Substitutions in a minibinder designed against ComFB

The target was the competence protein ComFB from Spongiibacter, or possibly one domain of it.

Target sequence: MFLSEDVHNFMEALVEEEFSRRNLPSQYERSYLEDLFCLSLNALPAKYVRHALDMRMYMSPEERGELELQVRKAVENASEILRRDRRSENRDD

Starting minibinder sequence: SPFAGMTPAQKEAEKAILLKLYPKYLESLRRDAKRDLKREIERKKAKGKKVDEEEALKKVDELFEKNRKKQIEGFERYLIKILGIN

The two are predicted to dock like this:
């Protein structure tokens, strides 16, 4: 039984949308984006759903705004963590 | 409306996302239909009835494939209506 085919963490979609809003895919390598994605998701409460379509079609604008704010803050914090790490690596010269 | 307050550009982006999700949703419905059919077949077998499970499941797949294009096109027309875009 492959439950992962029918169950999704809706917050993944919101994090990807935040990455797009920030135009991050044009600025960073895939490996950096994957690290940022994991750090961001690990800082967010999961929202498991069977159908992301249903969430988007029926979620109130208020609830969506609240989730998007949480995502924005998580991505900002994760970016700061990775910026510090990148700055430290560069200083090893 | 869940789309209240969106700009026209945001509505177009949301439409694109929803259209990308709809085929996945249809596949989830197909899987649900097959699971329900399997349960019904098990109930019939428990009553001593003979059922060709493989043929029954194949018919579900054929129905979903037959209607897939029309359902996707219909959903797009519905989205245009409820998002209020043209």

All structures and outcomes here are computed predictions, and none was measured in an experiment.

We began with Tyr25Lys/Arg31Lys, both in the binder's first helix. Tyr25 had rested against the target's His51 and Leu53, while Arg31 had formed a salt bridge with its Asp6 and a hydrogen bond to its Glu5 backbone. The pair appeared favorable to predicted binding and became the working design. Lys31 kept the salt bridge but not the hydrogen bond. Lys25 kept the packing and added a salt bridge to the target's Asp54. That is a plausible source of the gain, since lysine offers a greasy stem with a charged tip.

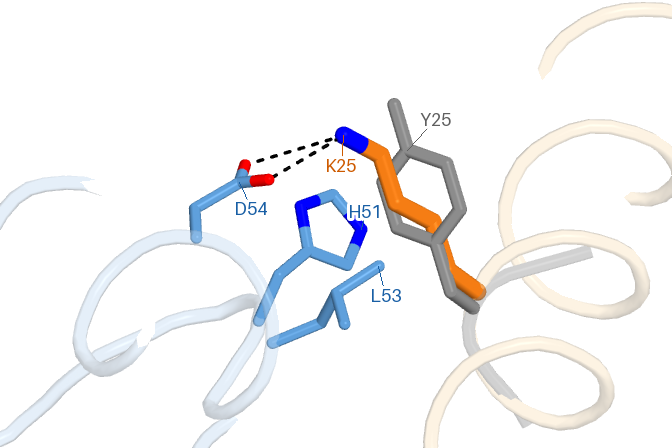
Tyr25Lys beside His51, Leu53 and Asp54, with the old side chain gray, the new one orange and target residues blue. The close-ups each come from a single predicted structure, whose polar contacts are dashed; the text goes by what most predictions agree on, which may be fewer bonds.

Next came Phe3Tyr/Lys31Glu. Phe3, in the binder's opening loop, had lain against the target's Met57, and Lys31 had paired with its Asp6. Benchmarked against the working design, this variant ranked far lower for predicted binding, and it could not be placed on the target with confidence. Glutamate would likely repel Asp6, and tyrosine's hydroxyl may suit a nonpolar contact poorly.

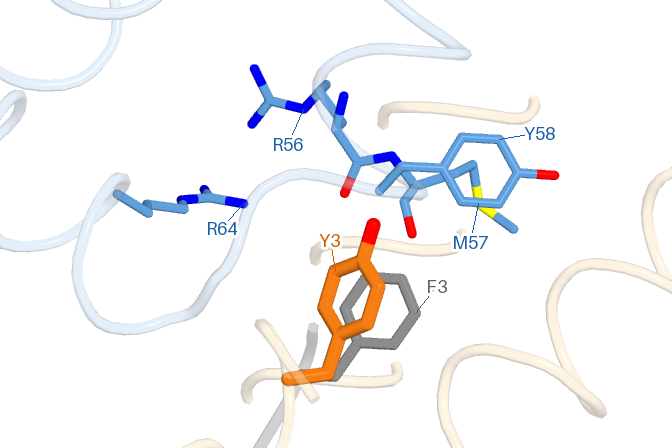
Phe3Tyr, overlaid on the earlier pose, near the target's Arg56, Met57, Tyr58 and Arg64.

Glu14Tyr/Lys31Glu changed charged residues of the first helix: Glu14 had bridged to the target's Arg56 and Arg64, and Lys31 to its Asp6. Given these substitutions, we would expect greatly diminished binding. The binder took a different pose, where neither new residue made a lasting target contact. Removing charge pairs at well-separated points along the helix probably cost it its alignment.

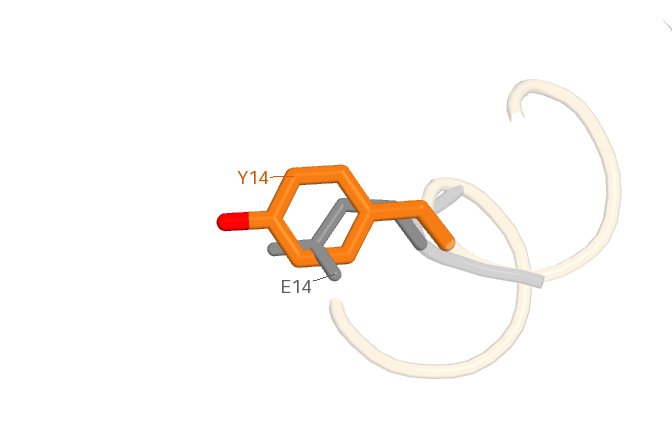
Glu14Tyr, with the old binder overlaid on the new pose and no target residue near enough to draw.

In Tyr22Leu/Ser28Thr, the outgoing residues had only grazed the target, Tyr22 at Leu53 and Ser28 at Arg50 and His51. For predicted binding, the pair was about inconsequential, so the working design stayed as it was. Leu22 settled against Leu53 and Thr28 against His51, but these closer contacts brought no evident gain.

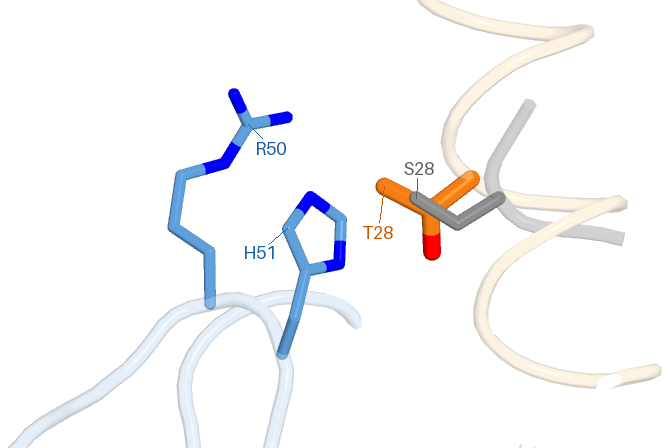
Ser28Thr beside the target's Arg50 and His51.

Lys25Thr/Ser28Trp replaced the lysine that reached the target's His51, Leu53 and Asp54, along with the serine that brushed Arg50 and His51. These substitutions seemed strongly unfavorable to predicted binding, and no reliable pose emerged. Threonine is short and uncharged, so it cannot form the salt bridge, and tryptophan may be too bulky for a site that had accommodated serine and threonine.

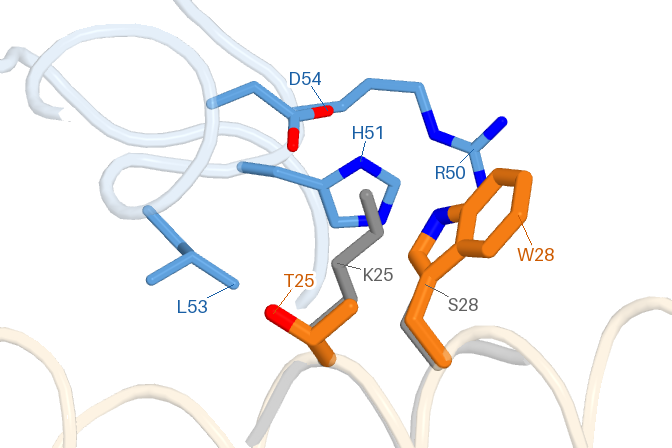
Lys25Thr/Ser28Trp, overlaid on the earlier pose, with the target's Arg50, His51, Leu53 and Asp54.

Lys25Val/Tyr78Val altered that same lysine and a tyrosine in the binder's second helix that lightly touched the target's Met57. Against the working design, it ranked far lower for predicted binding. Val25 still met His51 and Leu53, but the Asp54 salt bridge was gone and Val78 had no consistent contact. The pose shifted, and the binder's Leu18 left Leu53. Both valines may simply have been too short to do their predecessors' jobs.

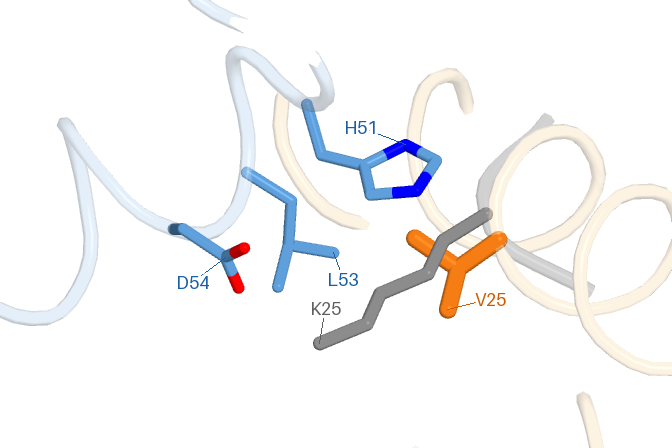
Lys25Val with the target's His51, Leu53 and Asp54.

Phe3Ile/Lys31Leu put aliphatic side chains in place of the ring on the target's Met57 and the lysine paired with its Asp6. The model expected much diminished binding and gave no trustworthy pose. Leucine cannot supply a positive charge for Asp6, and isoleucine may not cover methionine as a flat ring does, although we cannot separate the two effects.

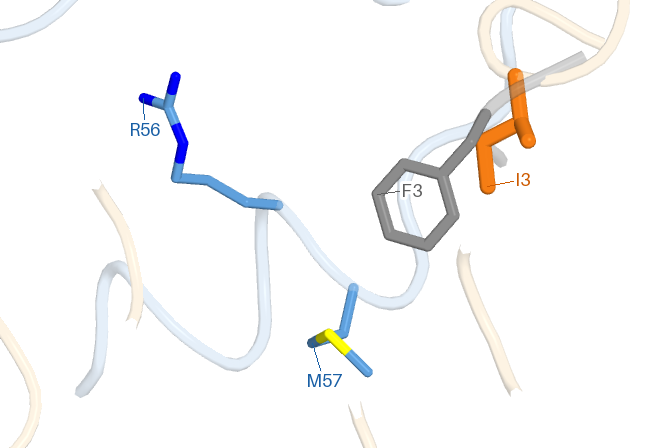
Phe3Ile, overlaid on the earlier pose, beside the target's Arg56 and Met57.

Then came Arg35Tyr/Leu79Ile. In the working design, Arg35 of the first helix sat near the target's like-charged Arg50, and Leu79 of the second helix leaned on its Met57. For predicted binding, the pair was beneficial, and we carried both substitutions forward. Tyr35 only skimmed the target's Met1. Ile79 stayed on Met57, now joined by the binder's Tyr78 and Ile82. Relief of charge repulsion, a snugger fit around the methionine, or both could account for the gain.

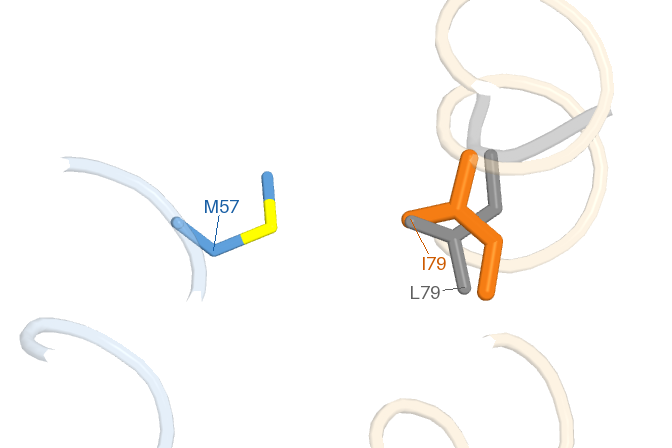
Leu79Ile beside the target's Met57.

Ile17Ala/Lys25Tyr trimmed the binder's isoleucine lying against the target's Arg56, and restored tyrosine where lysine had engaged His51, Leu53 and Asp54. The combination looked very unfavorable to predicted binding, leaving the pose uncertain. Tyrosine undid the Asp54 salt bridge, but the starting design had docked with tyrosine there, so losing the packing along Arg56 may well have contributed.

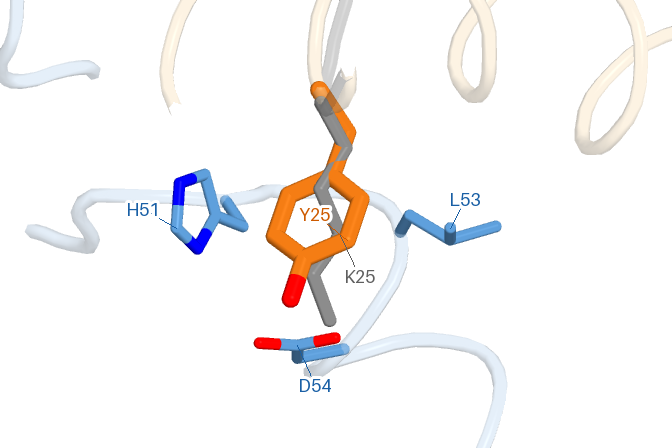
Lys25Tyr, overlaid on the earlier pose, with the target's His51, Leu53 and Asp54.

In Gln10Lys/Tyr22Leu, Gln10, early in the first helix, had made no persistent target contact, while Tyr22 had by now been resting on the target's Leu53. This variant ranked higher for predicted binding and became the working design. Lys10 formed a salt bridge with the target's Glu68, despite approaching its Arg64, and Leu22 stayed on Leu53. The binder's Ile17 and Lys25 gained packing against the target's Glu17 and Asp54, respectively, while the binder's Glu14 drew near the like-charged Glu17. Since Tyr22Leu had earlier been part of a neutral pair, the new salt bridge is the likelier explanation, though it was never tried alone.

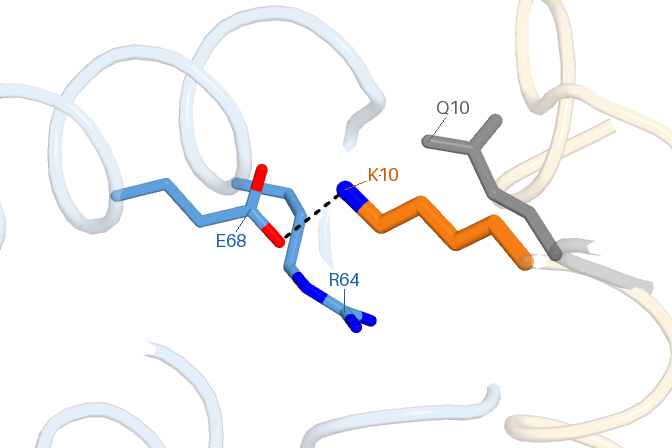
Gln10Lys with the target's Arg64 and Glu68.

Ile17Asp/Ile79Leu changed the binder's isoleucine lying against the target's Glu17 and Arg56, and returned leucine to position 79, on Met57. Given this pair, the model expected far weaker binding, with no dependable pose. Leu79 had been compatible with docking before, which casts suspicion on Asp17. Aspartate might seem a good partner for Arg56, but it gives up nonpolar surface and would bring a negative charge near the target's Glu17.

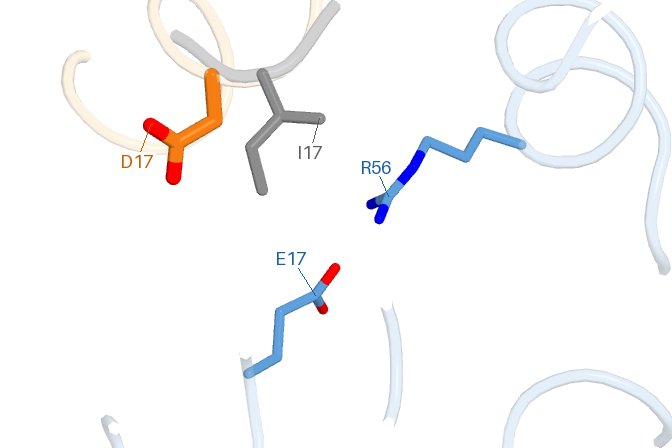
Ile17Asp, overlaid on the earlier pose, with the target's Glu17 and Arg56.

Leu22Met/Lys25Gln replaced neighbors on the target's Leu53, of which the lysine also engaged His51 and Asp54. For predicted binding, this was very harmful, and the binder's placement became uncertain. Glutamine has much of lysine's reach without its charge, which points again to the Asp54 salt bridge, although the more flexible methionine may share responsibility.

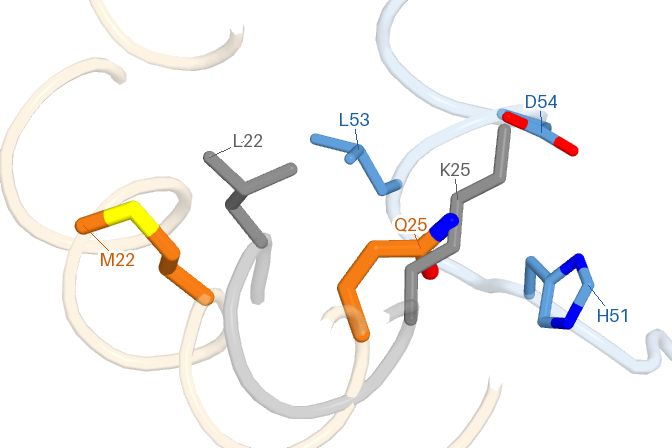
Leu22Met/Lys25Gln, overlaid on the earlier pose, with the target's His51, Leu53 and Asp54.

Lys10Glu/Glu14Ala reworked the residues that bridged to the target's Glu68 and to its Arg56 and Arg64, respectively. Each had also sat near a like charge. The pair seemed deeply unfavorable to predicted binding, and no convincing pose was found. Alanine cannot pair with the arginines, and Glu10 would face Glu68. Those losses apparently outweighed any relief of the old repulsions.

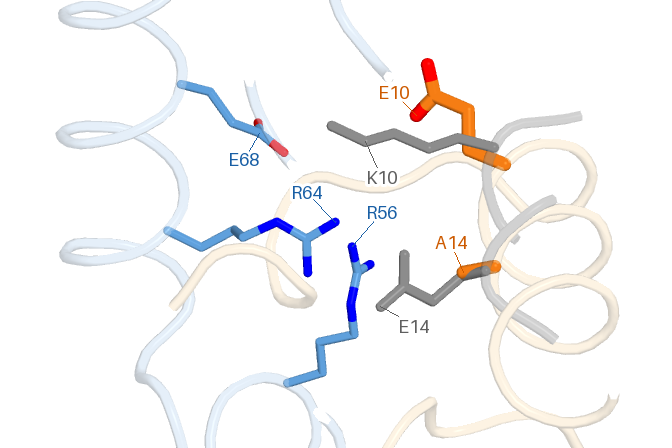
Lys10Glu/Glu14Ala, overlaid on the earlier pose, with the target's Arg56, Arg64 and Glu68.

Lys31Phe/Tyr78Trp exchanged the lysine paired with the target's Asp6 and enlarged the ring on its Met57. Set beside the working design, it ranked lower for predicted binding. Phe31 found the target's Met1 and Trp78 remained on Met57, but the salt bridge disappeared. The binder also lost a hydrogen bond from Ser28 to His51 and the packing of Phe75 on Met57. The new nonpolar contact evidently did not make up for these losses.

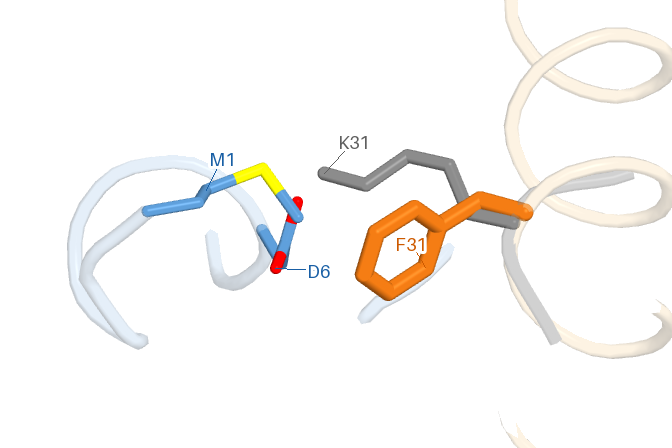
Lys31Phe with the target's Met1 and Asp6.

Ser1Asp/Phe3Tyr lay in the binder's opening loop, where Ser1 had brushed the target's Pro61 and Phe3 had covered its Met57. With these substitutions, the model expected sharply diminished binding. Asp1 held no contact, Tyr3 only grazed Arg56 and Met57, and the binder's Pro2 moved from Met57 to Pro61. The loop seems to have slipped off the methionine, perhaps because of the added hydroxyl, the added charge, or both.

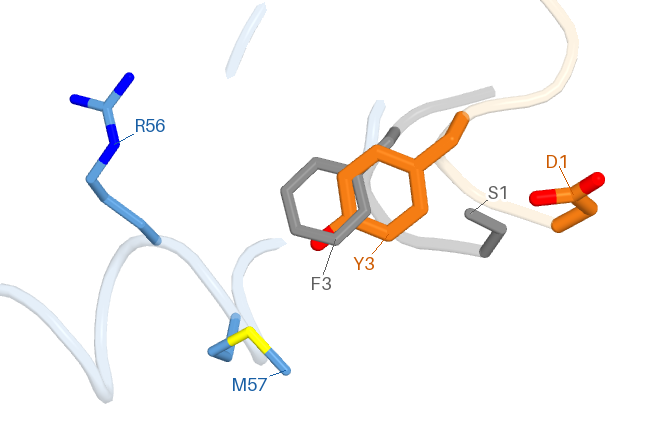
Ser1Asp/Phe3Tyr near the target's Arg56 and Met57.

Lys10Ala/Tyr78Met removed the lysine bridging to the target's Glu68 and swapped the tyrosine on its Met57. For predicted binding, the pair was highly detrimental. Ala10 made no stable contact, and although Met78 stayed on Met57, the binder's Pro2 and Phe3 both came off it. New contacts from Pro2 to the target's Pro61 and from Lys24 to its His8 did not compensate. The salt bridge or the tyrosine ring may have helped keep the loop seated.

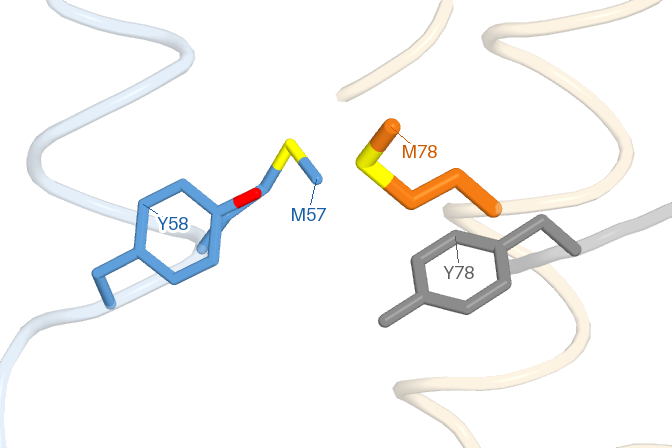
Tyr78Met beside the target's Met57 and Tyr58.

Glu14Ser/Leu18Tyr changed the glutamate paired with the target's Arg56 and Arg64, and the leucine nestled among its Leu53, Arg56 and Met57. These substitutions appeared severely unfavorable to predicted binding, and the model could not settle on a pose. Serine lacks the charge and reach for the arginines, and tyrosine probably crowds the space that leucine filled.

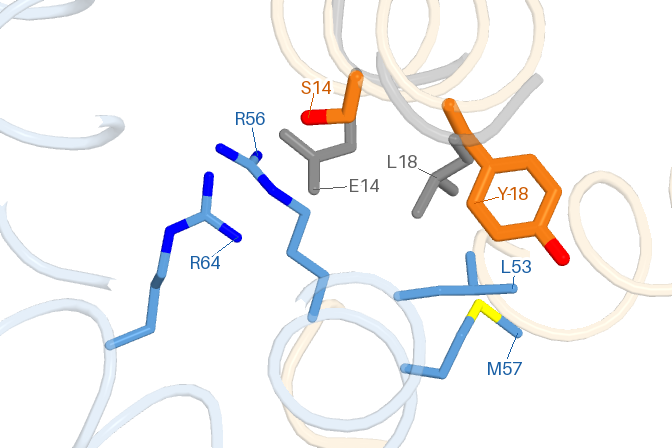
Glu14Ser/Leu18Tyr, overlaid on the earlier pose, with the target's Leu53, Arg56, Met57 and Arg64.

The best design overall therefore carried Gln10Lys/Tyr22Leu/Tyr25Lys/Arg31Lys/Arg35Tyr/Leu79Ile. It ranked far above the start for predicted binding, and its interface was modelled with confidence.

Final sequence: SPFAGMTPAKKEAEKAILLKLLPKKLESLRKDAKYDLKREIERKKAKGKKVDEEEALKKVDELFEKNRKKQIEGFERYIIKILGIN

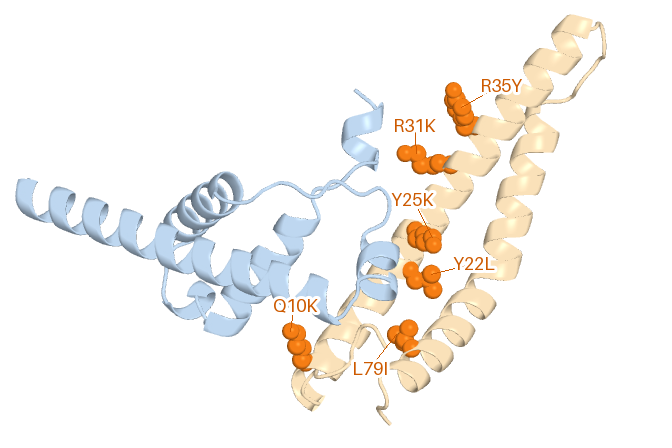
The whole final complex, with the target pale blue, the binder pale orange and side chains that differ from the start as orange spheres.

So what does this target want? The predictions favor a nonpolar center around its Leu53 and Met57. The binder's Leu18 spanned both, as did Phe75. Leu21 and Leu22 added cover on Leu53, while Pro2, Phe3, Tyr78, Ile79 and Ile82 surrounded Met57, and Ile17 lay along Arg56. Around that center, the predictions favor matched charges: lysines at binder positions 10, 25 and 31 for the target's Glu68, Asp54 and Asp6, glutamate at 14 for its Arg56 and Arg64, and aspartate at 32 for its Arg50. A small polar residue at 28 could hydrogen-bond to His51.

The predictions argue against neutralizing or reversing the charges at binder positions 10, 14, 25 and 31, shrinking or charging Ile17, replacing Phe3 or Tyr78, and putting large rings at 18 or 28. An uncharged residue at 35, near the target's Arg50, may also be preferable to arginine. Because substitutions always came in pairs, these preferences are inferences, best supported where several designs pointed the same way, as at positions 14, 25 and 31.